# Sequence Changes in a 72-Residue Minibinder Against a DUF402 Domain-Containing Protein

## The target and its site

The target was a DUF402 domain-containing protein from Alicyclobacillus, and the sequence used may represent only one domain of it. Structures and effects alike were computed from modelled interfaces; nothing was measured at the bench.

Target sequence: MRLVSRKAWGSAHRVWERVAPTDHPWAFWIAAGWPVMEADGRRWSSAYPVVGLFWPDRFYQVFLLLKDDATEYYCNLITPPVYRPGERVISFVDLDLDVVIADGRVQVLDEDEYALRRRQYPEAWQTAVTQASAELIRLANERRGPFSTETATRWRQWSGGRRAGG

Starting binder sequence: MEFDEDEEVDAAELDELLAEALREIERAERAGDSEAGRRRRRRLRRYYKRLLIFRLFMSPDGSVRRRFLRLF

The site combined a greasy surface with charged surroundings. Target residues W44, L65, Y74, V100 and L109 offered hydrophobic contact, the acidic residues E38, E72, D98, D110, D112 and E113 lay around them, and the basic residues R14, R42, K67 and R105 also lined the site.

The binder met this surface mainly through its second helix. In the starting model, binder L52, L56 and F57 covered the greasy patch, while R45, K49 and R55 paired with target acids. The first helix and the C-terminal loop contributed little. Each variant below was built on the best design so far, called the reference.

## K49->R + L56->I

Both replacements lay in helix 2. K49 formed salt bridges with target D98 and D110 and lay against L109. L56 was buried against target L65, Y74 and V100, and its backbone hydrogen-bonded to K67. Where K49->R + L56->I was made, this binder's predicted affinity fell steeply, and the reference was kept. The model could not place the variant reliably, so its new contacts are unknown. Charge and greasiness were both conserved, which suggests that side-chain size or shape mattered, though the pair cannot be separated.

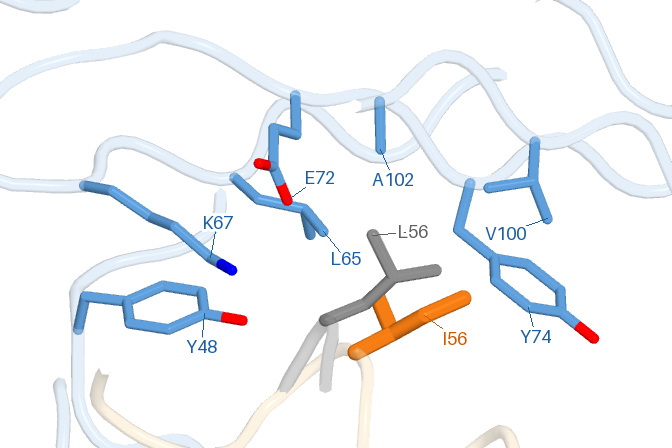
The L56->I replacement near target residues L65, K67, Y74 and V100, with the old side chain in gray, the new one in orange and the target's residues in blue. Here and below, any dashes link polar atoms that lie close in one sampled model; only those that persist from model to model count as bonds in the text.

## R55->H

R55, also in helix 2, formed salt bridges with target E72 and D103, and its backbone hydrogen-bonded to K67, a residue of like charge close by. When R55->H was introduced, the complex with the target was predicted to be much weaker, and the reference stood. No dependable placement emerged for H55. The likely reason is charge: histidine is mostly neutral near physiological pH and would pair less well with two acids.

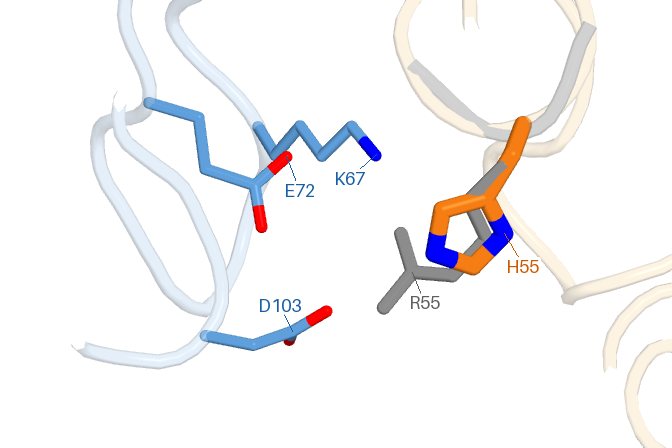
The R55->H replacement near target residues K67, E72 and D103.

## F68->Q

F68 sat in the C-terminal loop, where it made only slight contact with target R42. According to the structural model, F68->Q left binding to the target essentially unaffected, and the reference was retained. Q68 had no lasting contact with the target, while binder L56 gained contact with E72. The original ring had touched so little that its loss plausibly cost little.

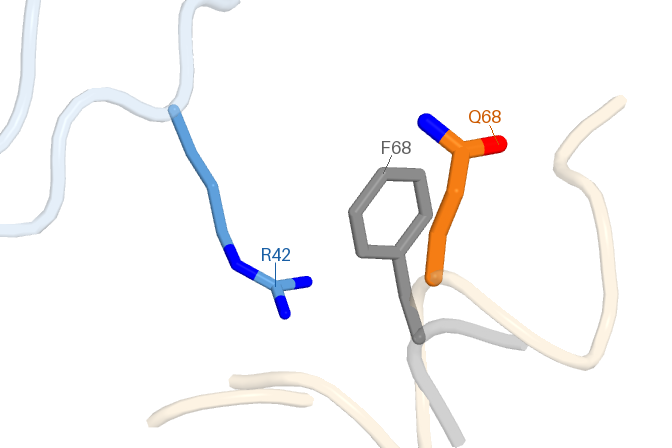
The F68->Q replacement near target residue R42.

## L56->Y

This variant returned to L56, the helix 2 leucine set against target L65, Y74 and V100. Once L56->Y was introduced, the predicted interaction between this binder and the target weakened greatly, and leucine stayed in the reference. The variant's position was too uncertain for its contacts to be read. Tyrosine is bulkier than leucine and carries a polar hydroxyl, so it may have suited this greasy contact poorly.

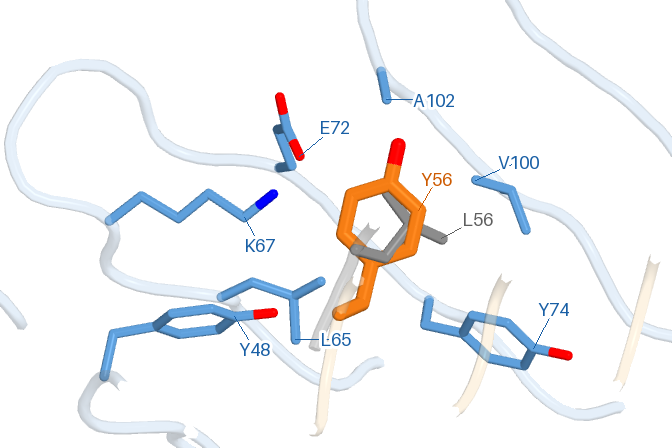
The L56->Y replacement near target residues L65, K67, Y74 and V100.

## R45->K + F57->H

R45 touched target D112 and formed a salt bridge with it. Further along helix 2, F57 lay against target W44, S46, L65 and Y74, and its backbone hydrogen-bonded to that of A47. The R45->K + F57->H variant's predicted binding to the target outperformed the running best, and both replacements were carried forward.

K45 preserved both interactions with D112. H57 kept the backbone bond and the contacts with W44, S46 and L65, but lost Y74. Elsewhere, binder R42 reached target L116, R50 paired with D40 and I53 met W44, while K49 lost its contact with L109. Histidine is aromatic but more polar than phenylalanine, which may suit a surface mixing W44 with S46; the gain cannot, however, be assigned to either replacement alone.

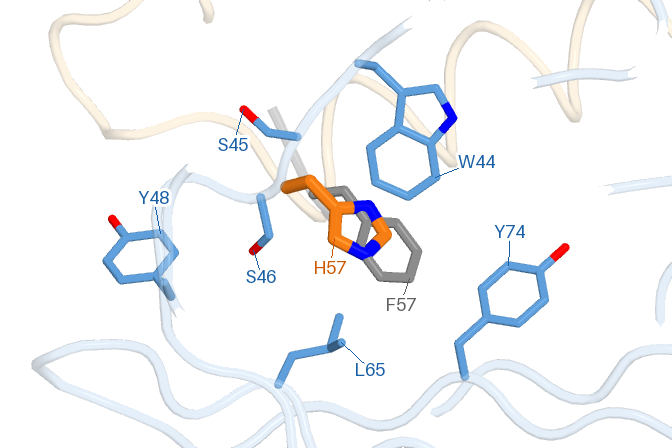
The F57->H replacement near target residues W44, S46, L65 and Y74.

## M58->Q + F72->D

M58, just beyond helix 2, made slight contact with target A47 and Y48. F72, the last residue of the binder, brushed target R42. On the matter of M58->Q + F72->D, predicted binding suffered badly, and neither replacement was kept. The variant's contacts could not be resolved. Both changes exchanged a greasy side chain for a polar or charged one, but the original contacts were so light that they do not explain so large a loss.

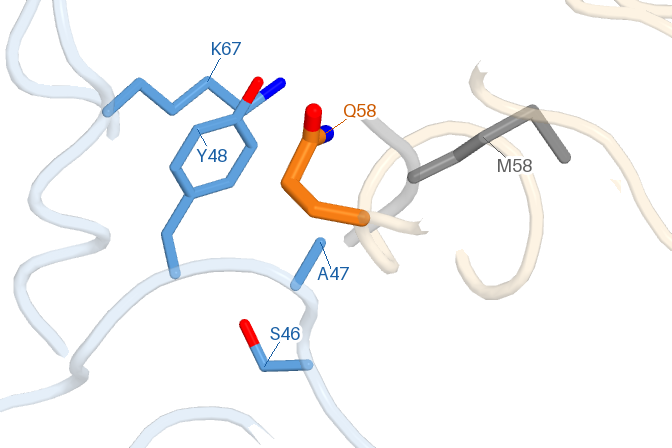
The M58->Q replacement near target residues A47 and Y48, with the variant laid onto the earlier design's pose.

## H57->Q + R70->K

H57 now held the place against target W44, S46 and L65. R70, in the C-terminal loop, made a backbone hydrogen bond to target R42, whose like charge lay nearby. Where H57->Q + R70->K was made, this binder's predicted affinity dropped sharply, and the reference was unchanged. No trustworthy pose was available for comparison. R70->K conserved the positive charge, whereas H57->Q removed an aromatic ring, so the latter is the likelier source of the loss, though the pair was not separated here.

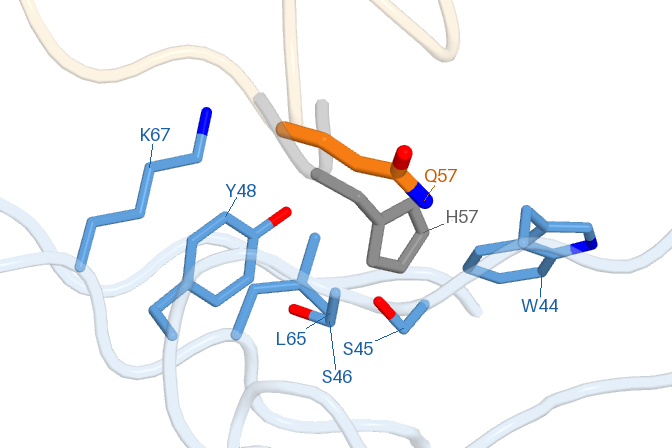
The H57->Q replacement near target residues W44, S46 and L65.

## Y48->F + S59->I

In helix 2, Y48 hydrogen-bonded to target Q107 and lay against L109. S59, in the following loop, made slight contact with target A47 and Y48. When Y48->F + S59->I was introduced, the complex with the target was predicted to be far weaker, and the reference stayed in place. The model gave no reliable view of the new interface. Phenylalanine lacks tyrosine's hydroxyl, so a lost hydrogen bond to Q107 is a plausible contributor, but S59->I may have contributed too.

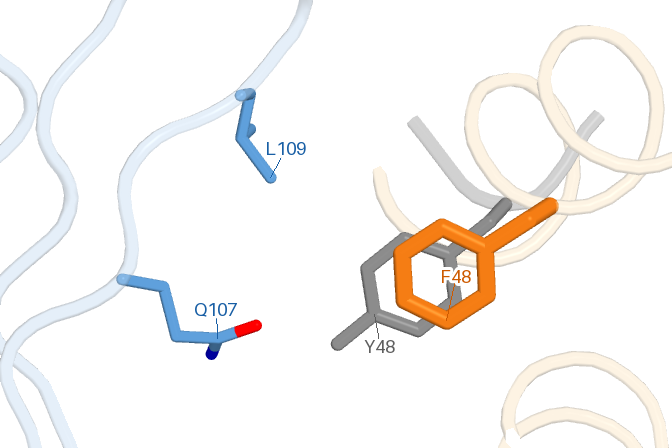
The Y48->F replacement near target residues Q107 and L109, with the variant laid onto the earlier design's pose.

## L22->E

L22 lay in helix 1 and had no lasting contact with the target. According to the structural model, L22->E increased binding to the target, and E22 entered the reference. The new side chain formed a salt bridge with target R105. As this was the only replacement, the predicted gain is reasonably attributed to an acid meeting a base where leucine had contributed nothing.

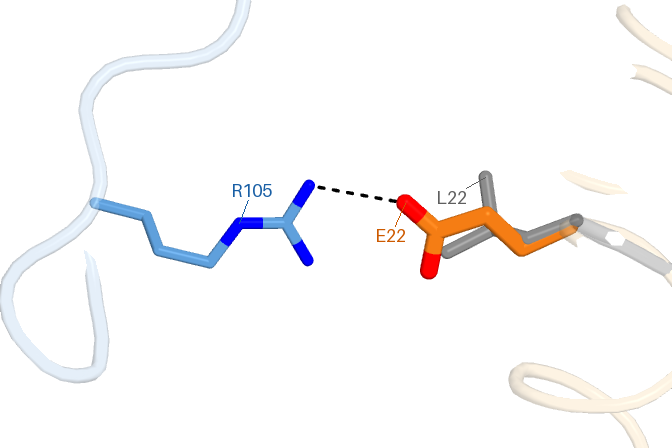
The L22->E replacement near target residue R105.

## R70->T

R70 made a hydrogen bond to target R42 through its backbone. Once R70->T was introduced, the predicted interaction between this binder and the target persisted almost unaltered, and R70 remained in the reference. T70 made the same backbone bond. Since the contact did not depend on the side chain, its replacement plausibly mattered little.

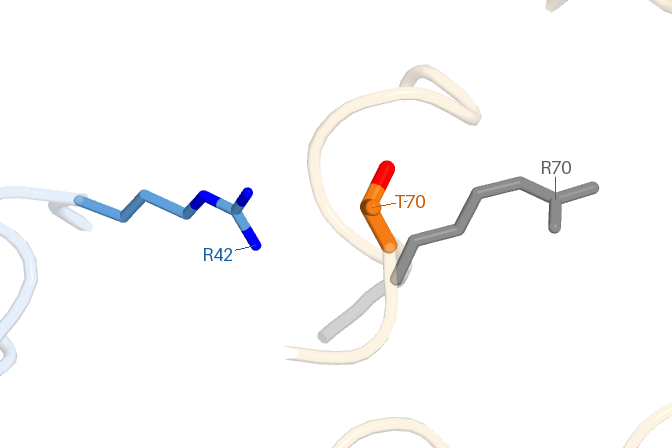
The R70->T replacement near target residue R42.

## R67->G + F68->L

These neighbors lay in the C-terminal loop. R67 barely met target R42, while F68 rested against it. The R67->G + F68->L variant's predicted binding to the target outperformed the running best, and both replacements were carried forward.

G67 still made only slight contact with R42, but L68 touched both R42 and W44. Binder R50 moved away from target R42 and paired with E38, though it now lay near R14; H57 regained contact with L65, while L56 lost it. The added greasy contact with W44 may have helped, as may the removal of a positive charge near R42, but the two effects were not isolated.

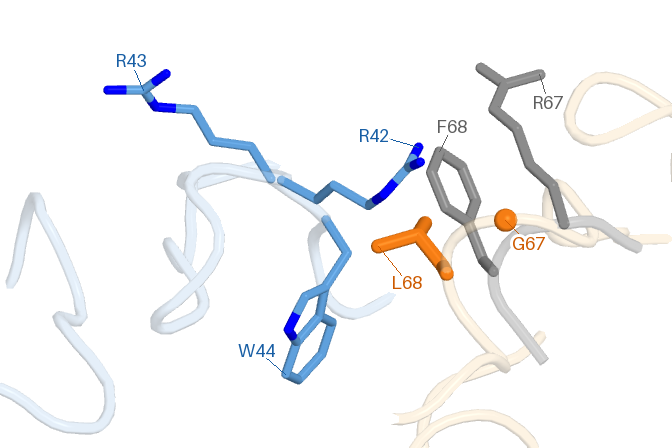
The F68->L and R67->G replacements near target residues R42 and W44.

## M1->Q + R70->T

Neither M1, at the binder's start, nor R70 had a lasting contact with the target in the new reference. On the matter of M1->Q + R70->T, predicted binding was essentially unaffected, and neither replacement was adopted. Q1 and T70 also stayed clear of the target, although the backbone of G67 gained a hydrogen bond to R42. Changes at two positions without contacts would be expected to matter little.

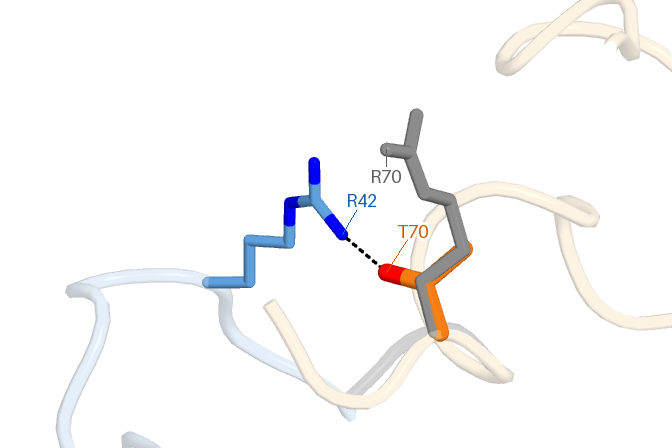
The R70->T replacement, made alongside M1->Q, near target residue R42.

## R70->T, without M1->Q

Here R70->T was made alone on the same reference, in which R70 did not engage the target. Where R70->T was made, this binder's predicted affinity was preserved, and the reference did not change. T70 remained without contact, and the G67 backbone again bonded to R42. The positive charge at position 70 thus appeared dispensable.

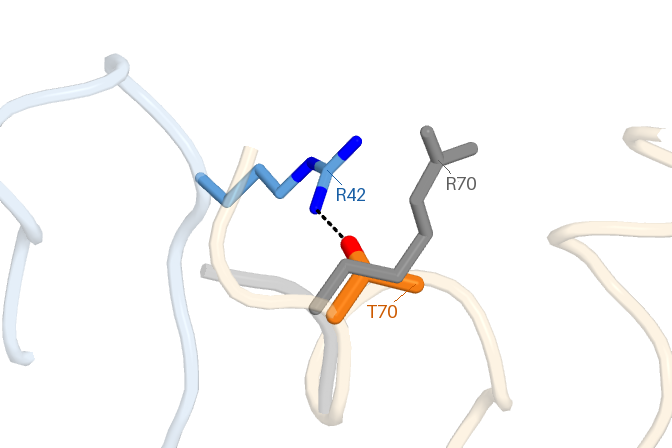
The R70->T replacement, made alone, near target residue R42.

## I53->E + L56->N

Both residues faced the greasy patch from helix 2. I53 touched target W44 and Y74; L56 touched Y74 and V100, with its backbone bonded to K67. When I53->E + L56->N was introduced, the complex with the target was predicted to be much weaker, and both original residues were kept. The new contacts could not be established. Placing a charge and a polar amide against hydrophobic residues is a likely cause, though the shares of the two replacements are unknown.

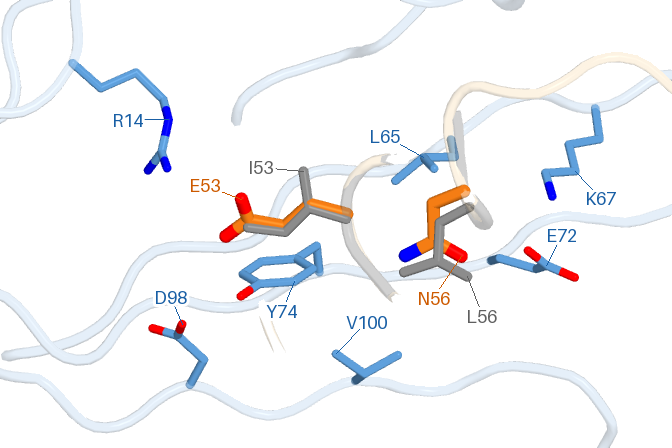
The L56->N and I53->E replacements near target residues K67, Y74 and V100, with the variant laid onto the earlier design's pose.

## H57->N

H57 was in contact with target W44, S46 and L65, with its backbone bonded to that of A47. According to the structural model, H57->N decreased binding to the target, and histidine was retained. N57 kept the backbone bond and the contacts with W44 and S46, and even added a hydrogen bond to S46, but lost L65. Binder R50 also gave up its salt bridge with E38 and returned close to target R42. Losing the aromatic ring seems to have cost more than the new hydrogen bond repaid.

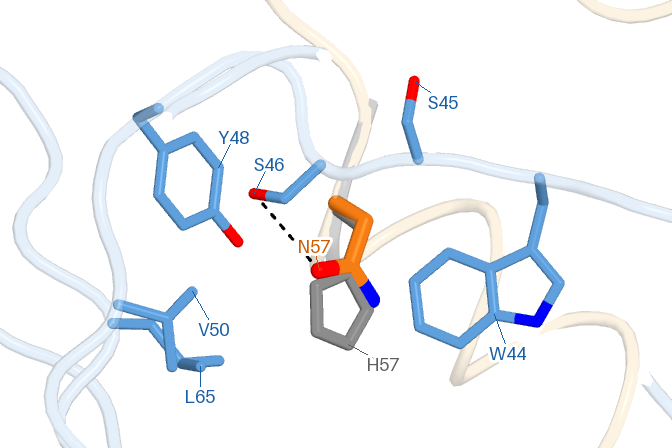
The H57->N replacement near target residues W44, S46 and L65.

## I53->A + L68->A

I53 touched target W44 and Y74, and L68 touched R42 and W44. Once I53->A + L68->A was introduced, the predicted interaction between this binder and the target weakened severely, and the reference was left intact. Neither alanine kept a lasting contact. Binder R46 also lost its salt bridge with E113, and K49 its contact with L109. Alanine's small side chain probably left too little greasy surface to hold W44, though the two positions were not tested separately.

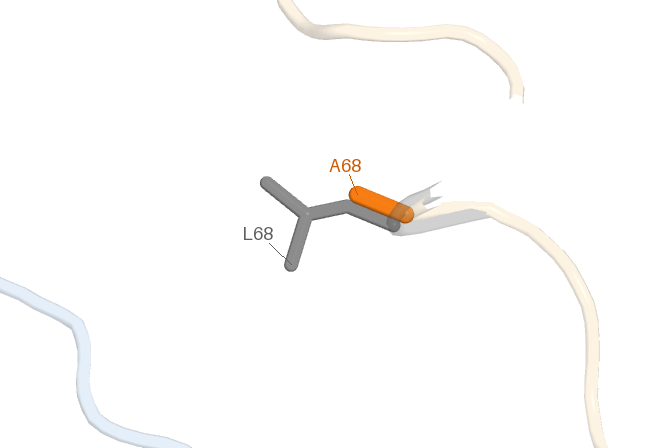
The L68->A replacement, with the old binder laid onto the new pose and no target residue close enough to be drawn.

## The final design

The best design carried L22->E, R45->K, F57->H, R67->G and F68->L, and its predicted binding was far better than that of the starting binder.

Final binder sequence: MEFDEDEEVDAAELDELLAEAEREIERAERAGDSEAGRRRRRRLKRYYKRLLIFRLHMSPDGSVRRGLLRLF

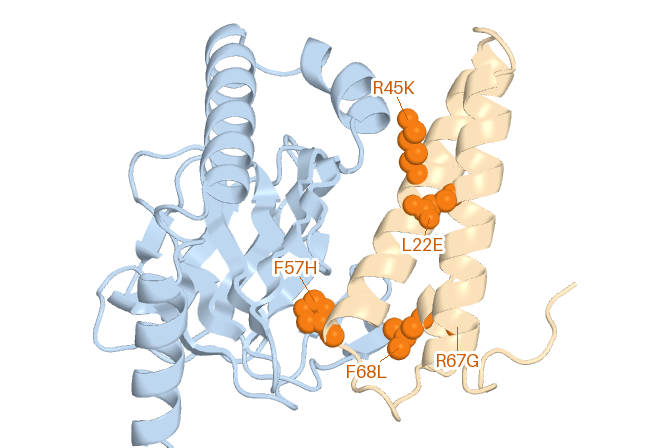
The whole final complex, with the target in pale blue, the binder in pale orange and the side chains that differ from the start shown as orange spheres.

## What this target wants from a binder

The predictions favored a second helix with a greasy face and a positively charged rim. At position 56, leucine was preferred: tyrosine alone was much worse, and isoleucine and asparagine failed in pairs. I53 also appeared to need greasy bulk against W44 and Y74, although both of its replacements were made alongside others.

Position 57 favored an aromatic residue. Histidine came in with a gain shared with R45->K, asparagine alone was worse, and glutamine failed in a pair. Y48 was best left as tyrosine, with the caveat that its replacement was paired.

Around this core, the predictions favored positive charge facing the target's acids. R55 was clearly sensitive to replacement by histidine, K45 held D112, and K49 served D98 and D110, where even arginine was not shown to be a safe substitute. On helix 1, the reverse applied: an acid at position 22 suited target R105.

In the C-terminal loop, leucine at 68 with glycine at 67 was favored as a pair, while position 70 tolerated threonine. The changes to avoid were polar or shortened side chains against the greasy patch, and the loss of charge opposite the target's acids.